A phenylalanine in the first helix of phage shock protein A, from Spirochaetota, offers a broad aromatic surface to a binder. It belongs to a greasy stretch of the site, which also takes in helices rich in charged side chains. Here a 71-residue minibinder is mutated against this target, with each trial built on the running best and compared with it. All the structures and binding outcomes come from computation, and none is a measurement.

Target sequence, possibly one domain of the protein: MGIFSRFMDIVNANINALLDKAEDPEKMVRLMLQEVEDTLIELKASCAGEMAKKASAERHLKEVEALIERWLQRAELALSKNREDLAREALLEKHRSQADLERLKEEVASLDKEVSKCKDDITKLEEKLATLRAKHKNIVEHPSEQAKVKVSREDLQRSTNERFEQMEQQIDRMETNAFGERAARDLEEKFINLEQMDEVEAELEALKKRREEE

Starting binder: MSEEQKKRLVRALKLMIRVSPNTKKQFKELIKEIENGEISDEEIEEKLEKIISEQSPVHVMLFFILMEVFL

Modelled complex:
């Protein structure tokens, strides 16, 4: 246990000791409740920011997966038109997109880990808040016995998970559009032209067939 | 202290600043030193103890709660 072992030893003892020595324990607990509640709000906002980053990375990952499939189809189209030069360029773009995909997968995994840590921090802070609320109620009622009201850990985690699911749904409505590079745009336009030529050729063949039947 | 533990300590200090602005200058300087790697673990503990000793009982309790939760 490193250099912070002294802080860990202090934590549980100091809260109770400060309450025991306070001139007005009810006021002190009330002020602590307010500060923990404000801190929880800030922590939840920070967690929502991480969840938004994860959602954005997941959307980008899906876009890159679709782009990889499009580049493969374009390489096949270019080969069918005897354009090995365009097929090679399409496969180079597919390869670059594969590198982007791997980087995005790593980013999503890292963000998922950070979101899990943040959710755990929120749960732990909510447990402390529940303990403080029980102490405040006990002090206000002035009971002679140890009547501790504890919210179970399972109930807190269930409620917290439901809130995270609602937050994730709200974040999913956000979309970001990535603007492609100019060189990739020029190549994109060439493939759009090839795709349109296939459509025109198919339509021409259909018209020819119709004329032959007439 | 691992780099992950330092990152989490910095996060707790940033929360303290948002909730207790009176500590803003002192914690910001410490955060900067931690992020730059210019400070040893012993120096971090000493500066934290000094800063906390000047805080109200409520903010001392909040700090200890955050340390328990984050570390």
């Amino acid at each position: 246990m490193g250099i912070f072992s002294r802080f860990m030893d202090i934590v549980n003892a100091n809260i109770n000791a400060l309450l025991d020595k306070a001139e007005d324990p009810e006021k002190m607990v009330r002020l602590m409740l307010q500060e923990v509640e404000d801190t929880l709000i800030e922590l939840k906002a920070s967690c929502a920011g991480e969840m938004a980053k994860k959602a954005s990375a997941e959307r980008h990952l899906k876009e890159v997966e679709a782009l990889i499939e499009r580049w493969l189809q374009r390489a096949e189209l270019a080969l069918s038109k005897n354009r090995e030069d365009l097929a090679r360029e399409a496969l180079l773009e597919k390869h670059r997109s594969q590198a982007d995909l791997e980087r995005l997968k790593e980013e999503v995994a890292s963000l998922d880990k950070e979101v899990s840590k943040c959710k755990d921090d929120i749960t732990k802070l909510e447990e402390k808040l529940a303990t403080l609320r029980a102490k405040h109620k006990n002090i206000v009622e002035h009971p002679s016995e140890q009547a501790k009201v504890k919210v179970s850990r399972e109930d807190l985690q269930r409620s917290t998970n439901e809130r995270f699911e609602q937050m994730e749904q709200q974040i999913d409505r956000m979309e970001t559009n990535a603007f492609g590079e100019r060189a990739a745009r020029d190549l994109e336009e060439k493939f759009i032209n090839l795709e349109q030529m296939d459509e025109v050729e198919a339509e021409l063949e259909a018209l020819k067939k119709r004329r032959e039947e007439e | 202290m691992s780099e992950e533990q330092k990152k989490r300590l910095v996060r707790a200090l940033k929360l303290m600043i948002r909730v207790s602005p009176n500590t803003k200058k002192q914690f910001k300087e410490l955060i900067k030193e931690i992020e730059n790697g210019e400070i040893s673990d012993e120096e971090i503990e000493e500066k934290l103890e000094k800063i906390i000793s000047e805080q109200s009982p409520v903010h001392v309790m909040l700090f200890f709660i955050l340390m328990e939760v984050f570390l």

That phenylalanine is target F7, and binder E45, L48 and F63 lie against it. Binder helix 4 also covers target I15, M32 and L125, while helix 1 forms salt bridges with target E42, K117 and D121.

## Trial 1

Scoring of E4Y/D41L/V69H/L71M places it far below the starting design in predicted binding. The variant has no reliable pose, so only the old contacts can guide us. Binder E4 pairs with target K117, which tyrosine cannot do by charge, and V69 nestles against target D121, K124 and L125, where histidine may be too bulky or polar. Binder D41 only grazes the target, and L71 makes no lasting contact.

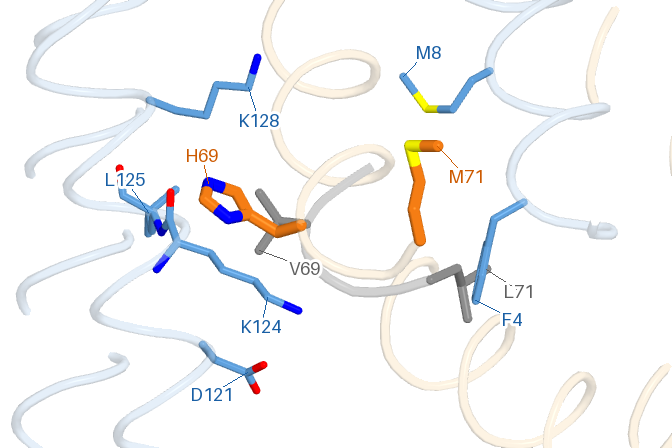
V69H and L71M near target D121, K124 and L125, with old side chains in gray, new ones in orange and target residues in blue. Only one of the repeated predictions is pictured each time, with dashes for its possible hydrogen bonds; only those that persist from model to model count as bonds in the text.

## Trial 2

Variant D41E/F63K/F64P suffers a large loss in predicted affinity, and its placement is uncertain. Binder F63 and F64 normally cover target F7 and V11. Lysine brings a charge to that greasy surface, and proline removes a backbone hydrogen bond within helix 4. Either seems a likelier cause than the mild change at peripheral D41.

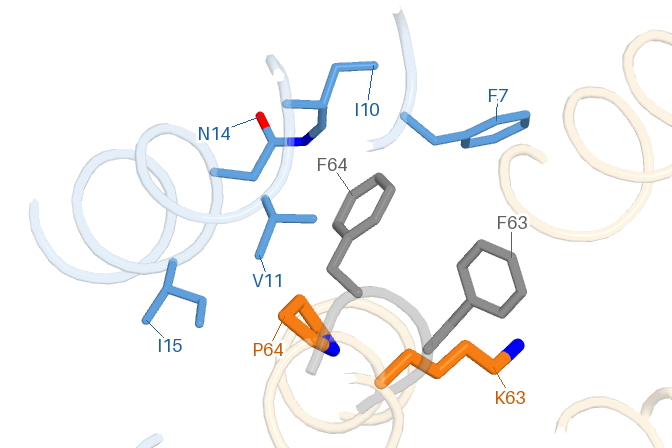
F63K and F64P, laid onto the earlier pose, with target F7, I10 and V11.

## Trial 3

Introduced into this binder, R11N/E68K/V69G is a major setback for predicted binding. No dependable pose emerges. The mutations remove the partners in two salt bridges, binder R11 with target D121 and binder E68 with target K128, and the new lysine could repel K128. Glycine also strips away the side chain that meets target L125.

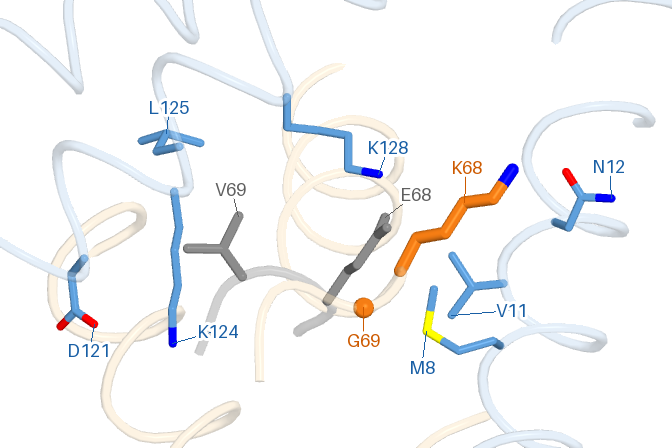
E68K and V69G with target D121, K124, L125 and K128.

## Trial 4

R11K/I52F/F64S/L71Q scores above the starting design in predicted binding. Binder I52 has no regular partner, but F52 reaches target F7, and this aromatic pairing plausibly helps. Binder K11 keeps the salt bridge to target D121 while letting go of C118. Binder S64 merely brushes the target V11 that phenylalanine covered, and Q71 stays free.

Elsewhere, binder E4 loses target K117 and binder E45 loses target I3. No single mutation can take the credit, and all four carry forward as the running best.

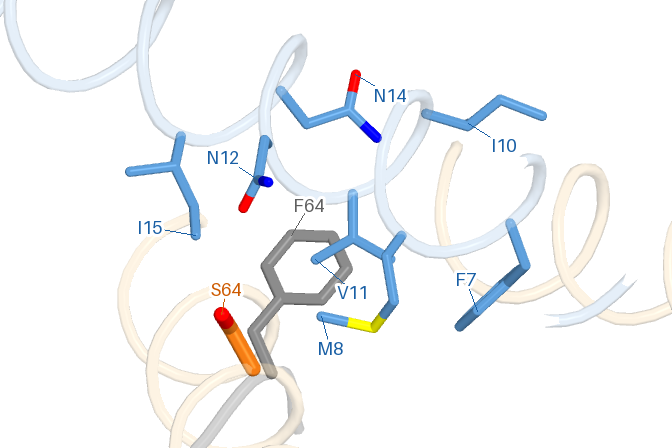
F64S with target M8, V11, N12 and I15.

## Trial 5

With R18M/P57A/M61L/E68K, predicted affinity falls steeply, and the binder cannot be placed with confidence. Binder R18 and E68 give up the charges that pair with target E42 and K128. Meanwhile alanine replaces the binder proline resting on target L18, and branched leucine replaces the flexible methionine lying among target I15, L18, M28 and M32. Any of these could contribute.

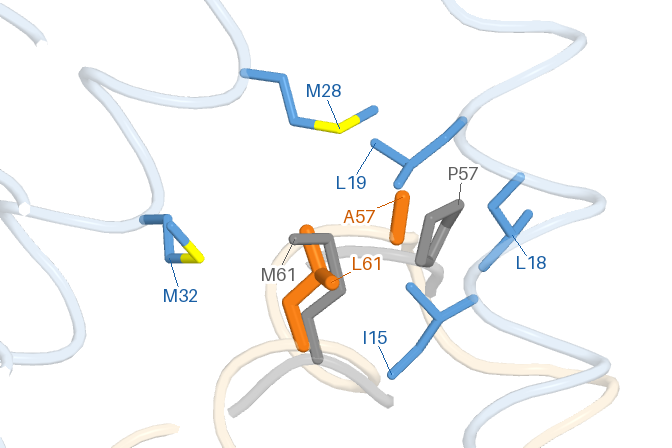
M61L and P57A with target I15, L18, M28 and M32.

## Trial 6

For modelled binding, L15R/V19N/P57V/V69D is a severe setback that leaves the pose unresolved. Binder L15 and V19 supply nonpolar contact around target E35, T39 and E42, and both turn polar. Binder P57 loses the ring that meets target L18. An aspartate at binder 69 would sit near target D121 and L125, risking both repulsion and a buried charge.

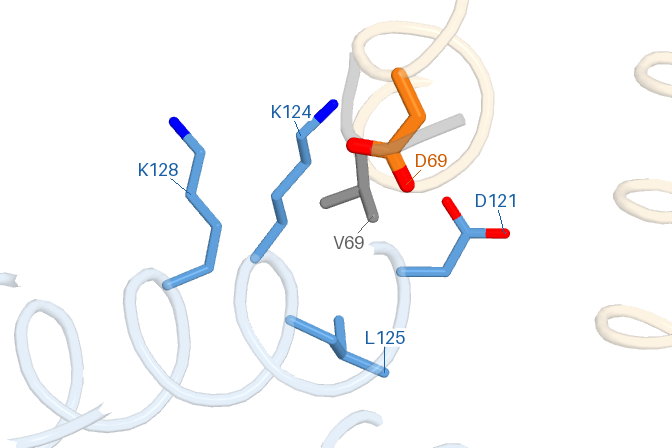
V69D, laid onto the earlier pose, with target D121, K124, L125 and K128.

## Trial 7

Scoring of M1W/R8A/E49A/V69L puts its predicted binding below the running best. Binder W1 still touches target F4, and A8 removes a positive charge from beside target K117. However, binder A49 no longer reaches target I10, and L69 keeps target K124 and L125 but drops D121. Binder F52 and L62 also part from target F7 and V36. The thinner packing probably outweighs any relief from repulsion.

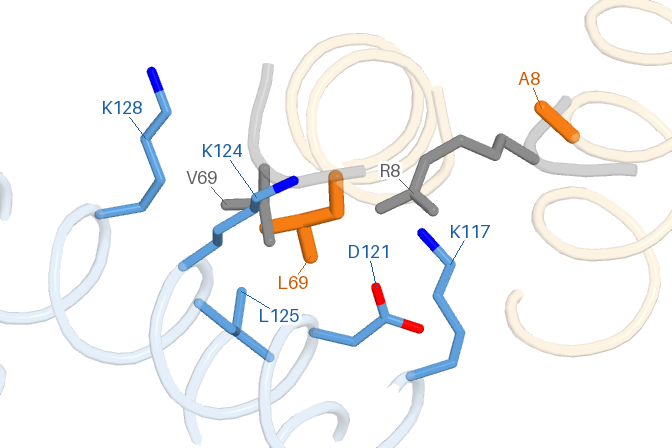
V69L and R8A with target K117, D121, K124 and L125.

## Trial 8

Variant E42T/L48F/M61S shows a large predicted loss of affinity and no trustworthy pose. Serine is too short and polar to fill the space that binder M61 occupies among target I15, L18, M28 and M32. Enlarging binder L48 could also crowd target F7. Binder E42 has no interface contact to lose.

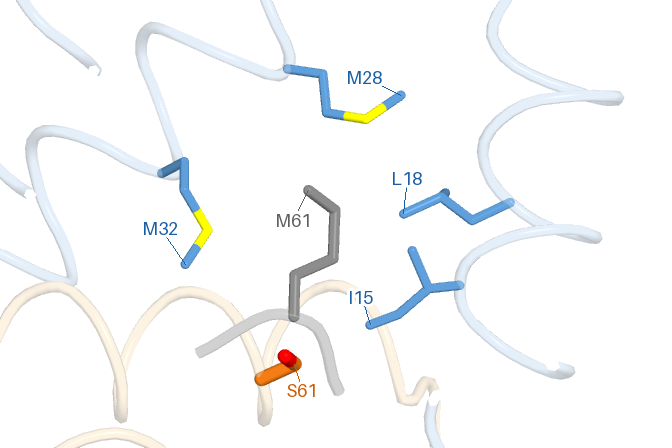
M61S, laid onto the earlier pose, with target I15, L18, M28 and M32.

## Trial 9

Introduced into the running best, T23L/E43Q/E49M improves predicted binding. Binder E49 touches target I10, whereas M49 spans both F7 and I10, as suits a long nonpolar side chain on a greasy helix face. Positions 23 and 43 of the binder remain out of contact, though indirect effects are possible.

Binder V19 gains target E42, binder S20 hydrogen-bonds to target E35 and binder E45 regains target I3, while binder L62 leaves target V36. All three mutations join the running best.

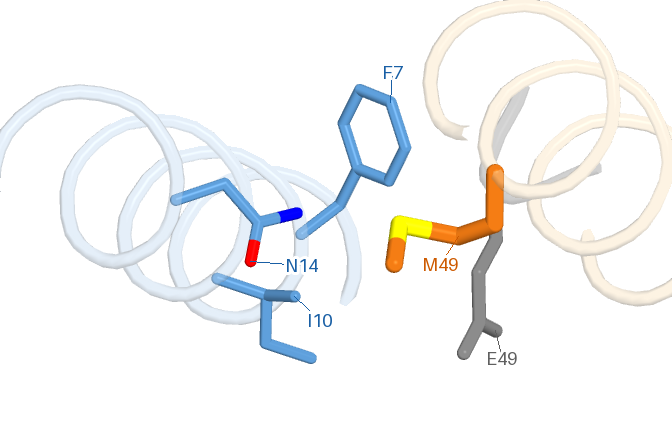
E49M with target F7, I10 and N14.

## Trial 10

E45S/P57I/V58Y/V60F ranks far beneath the running best in predicted binding, with no convincing pose. Binder P57, V58 and V60 fit against a patch that includes target I15, L18, M28, L31 and M32. Enlarging all three at once may overfill it. Serine also shortens the binder side chain that lies along target I3 and F7.

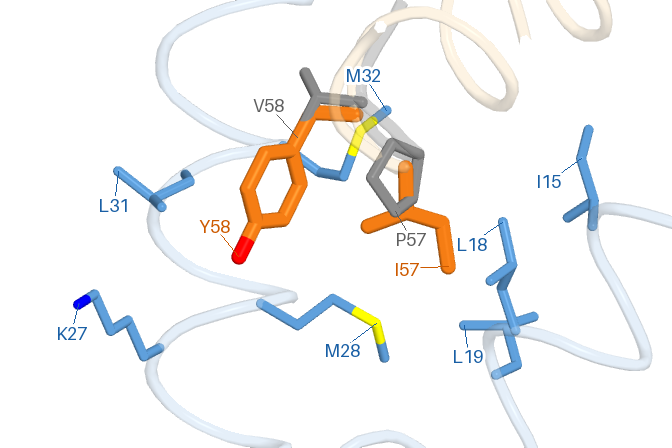
V58Y and P57I with target L18, M28, L31 and M32.

## Trial 11

Variant H59D/S64Y/F70L loses predicted affinity. Binder Y64 keeps serine's hydrogen bond to target N12 and adds packing with M8, V11 and I15. Binder L70 still meets target D121, and binder Q71 gains hydrogen bonds to target D120 and D121. Against these gains, binder D59 sets a negative charge beside target E35, which histidine only skimmed. That repulsion may explain why a richer interface fares worse.

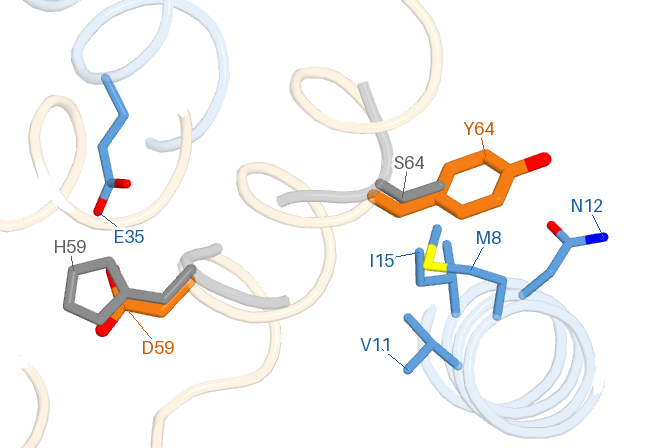
S64Y and H59D with target V11, N12, I15 and E35.

## Trial 12

In this binder, E45K/I65Y/L66I is a setback for predicted binding. Binder K45 and I66 keep their predecessors' partners, target I3 and F7 for the first and T39 for the second. Binder Y65 extends beyond target K128 to I15, M32, V36 and L132. These contacts do not explain the loss, a reminder that touching more residues need not mean fitting better.

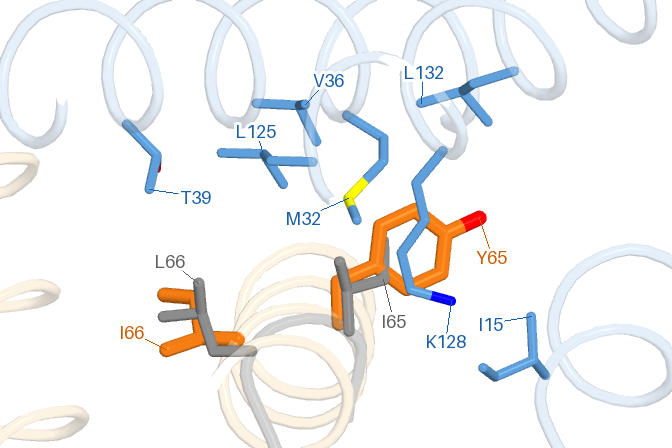
I65Y and L66I with target M32, V36, T39, K128 and L132.

## Trial 13

Scoring of H59S/L66N/E68D leaves it far under the running best in predicted binding, and the pose is uncertain. Aspartate keeps the charge of binder E68 but is one carbon shorter, so it may reach target K128 poorly. Asparagine puts a polar group where binder L66 leans on target T39. Binder H59 has little contact to surrender.

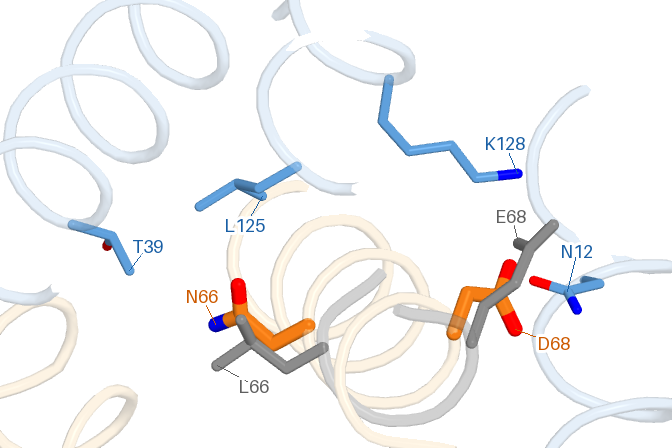
E68D and L66N with target T39, L125 and K128.

## Trial 14

Variant L15Q/V19S/M61L/S64F brings a sharp drop in predicted affinity. Binder Q15 and S19 retain target T39, with serine hydrogen-bonding to it, but both lose target E42. The salt bridge from binder R18 to that glutamate also goes, and binder L62 and L66 leave target T39.

Binder L61 trades target V36 for L18, and F64 exchanges a hydrogen bond to target N12 for broader packing. The damage appears to centre on target T39 and E42.

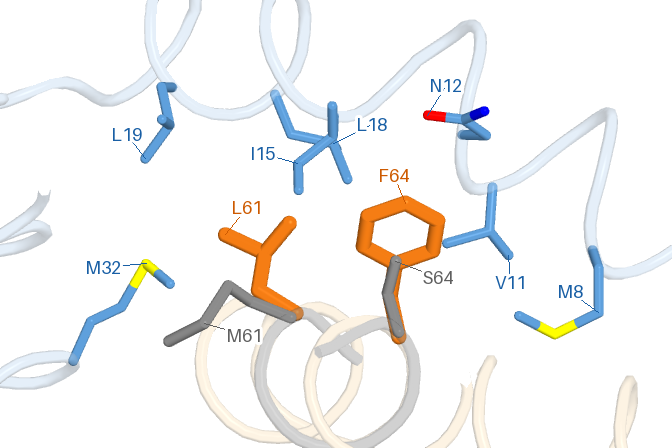
M61L and S64F with target V11, N12, I15, L18 and M32.

## Trial 15

Introducing L48F/V60I/M67F/Q71Y sets predicted binding back a long way. Binder F48 adds target F4, and binder F67 adds target F7. Binder I60 shifts from target I15 to V11, and Y71 just skims target M1. New salt bridges appear, while binder E45 leaves target F7, and binder S20 and V58 leave target E35. Crowded aromatic rings might displace the binder, but the contacts give no clear answer.

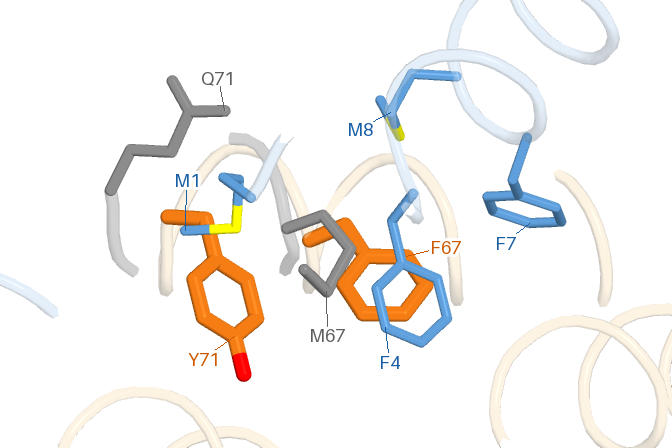
M67F and Q71Y with target M1, F4, F7 and M8.

## Trial 16

K11R/F52D/V60A scores far below the running best for predicted binding. Binder R11 keeps the salt bridge to target D121. Binder F52 touches target F7 only lightly in the running best, and D52 now presses a charge against that ring. Binder A60 nearly loses the target I15 that valine covers. Burying a carboxylate and thinning the packing are both plausible costs.

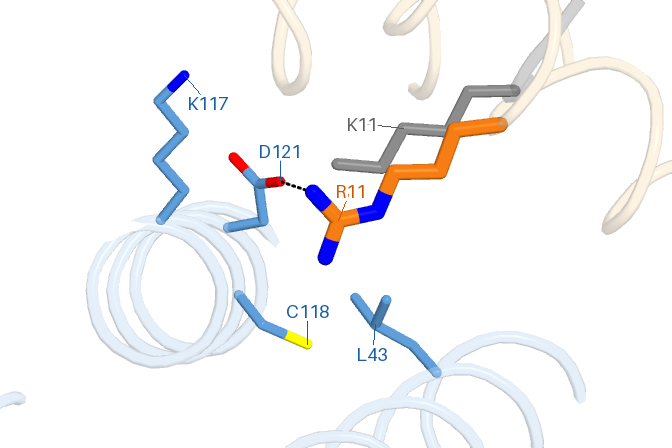
K11R with target K117, C118 and D121.

## Trial 17

For F52G/E68D/V69M, the predicted loss in affinity is large, and no pose can be trusted. Glycine removes the binder ring beside target F7 and may loosen helix 3. Aspartate again shortens the binder's reach to target K128, and methionine lengthens the side chain fitted against target D121, K124 and L125.

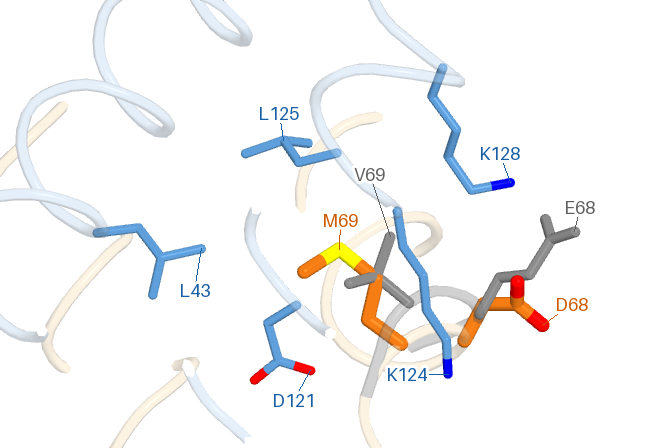
V69M and E68D with target D121, K124, L125 and K128.

## Trial 18

Introduced into this binder, A12M/Q26E/V60Q is an improvement in predicted binding. Binder 60 moves from target I15 to L18, perhaps because glutamine can lay its carbon chain on the leucine while its amide stays in water. Binder M12 and E26 make no lasting target contact.

Binder E4 and R8 form salt bridges with target K117 and D121, and binder M1 gains target I3. In exchange, binder K11, V19 and S20 lose target D121, D38 and E35, respectively. The cause of the gain is not isolated, and all three mutations carry forward.

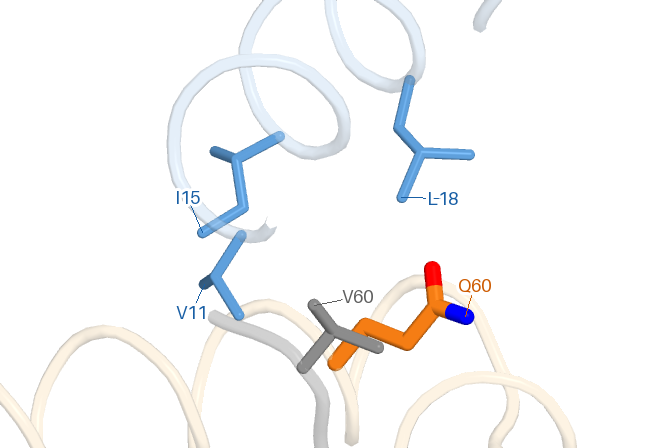
V60Q with target V11, I15 and L18.

## What the target asks of a binder

The best design overall comes from trial 18 and combines R11K/A12M/T23L/Q26E/E43Q/E49M/I52F/V60Q/F64S/L71Q. Its predicted binding is far better than the starting design's, and its interface is modelled with confidence.

Final binder: MSEEQKKRLVKMLKLMIRVSPNLKKEFKELIKEIENGEISDEQIEEKLMKIFSEQSPVHQMLFSILMEVFQ

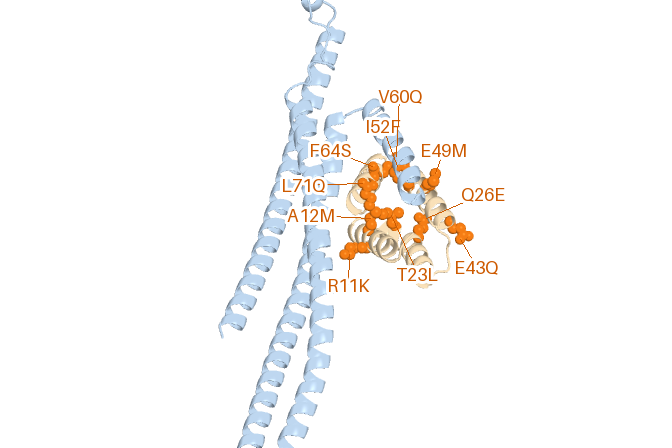
The whole final complex, with the target in pale blue, the binder in pale orange and the side chains that differ from the start as orange spheres.

The predictions favor nonpolar cover for the target's first helix, with binder M49, F52, F63 and M67 gathered around target F7. They favor keeping binder P57, V58 and M61 against target I15, L18, M28 and M32, with serine sufficient at binder 64 and glutamine accepted at 60. Around target T39, nonpolar binder L15, V19, L62 and L66 are preferred, and compact binder V69 suits the space beside target L125.

Complementary charges complete the modelled interface: binder E4, R8, K11, R18, E45 and E68 pair with target K117, D121, E114, E42, R6 and K128, respectively. Every variant that alters binder M61, E68 or V69 is predicted to bind worse, though always with other mutations present, so these are cautions and not isolated effects. The predictions also argue against charges on the ring of target F7, an acid beside target E35, proline in the middle of binder helix 4, and several bulky substitutions where the fit is already close.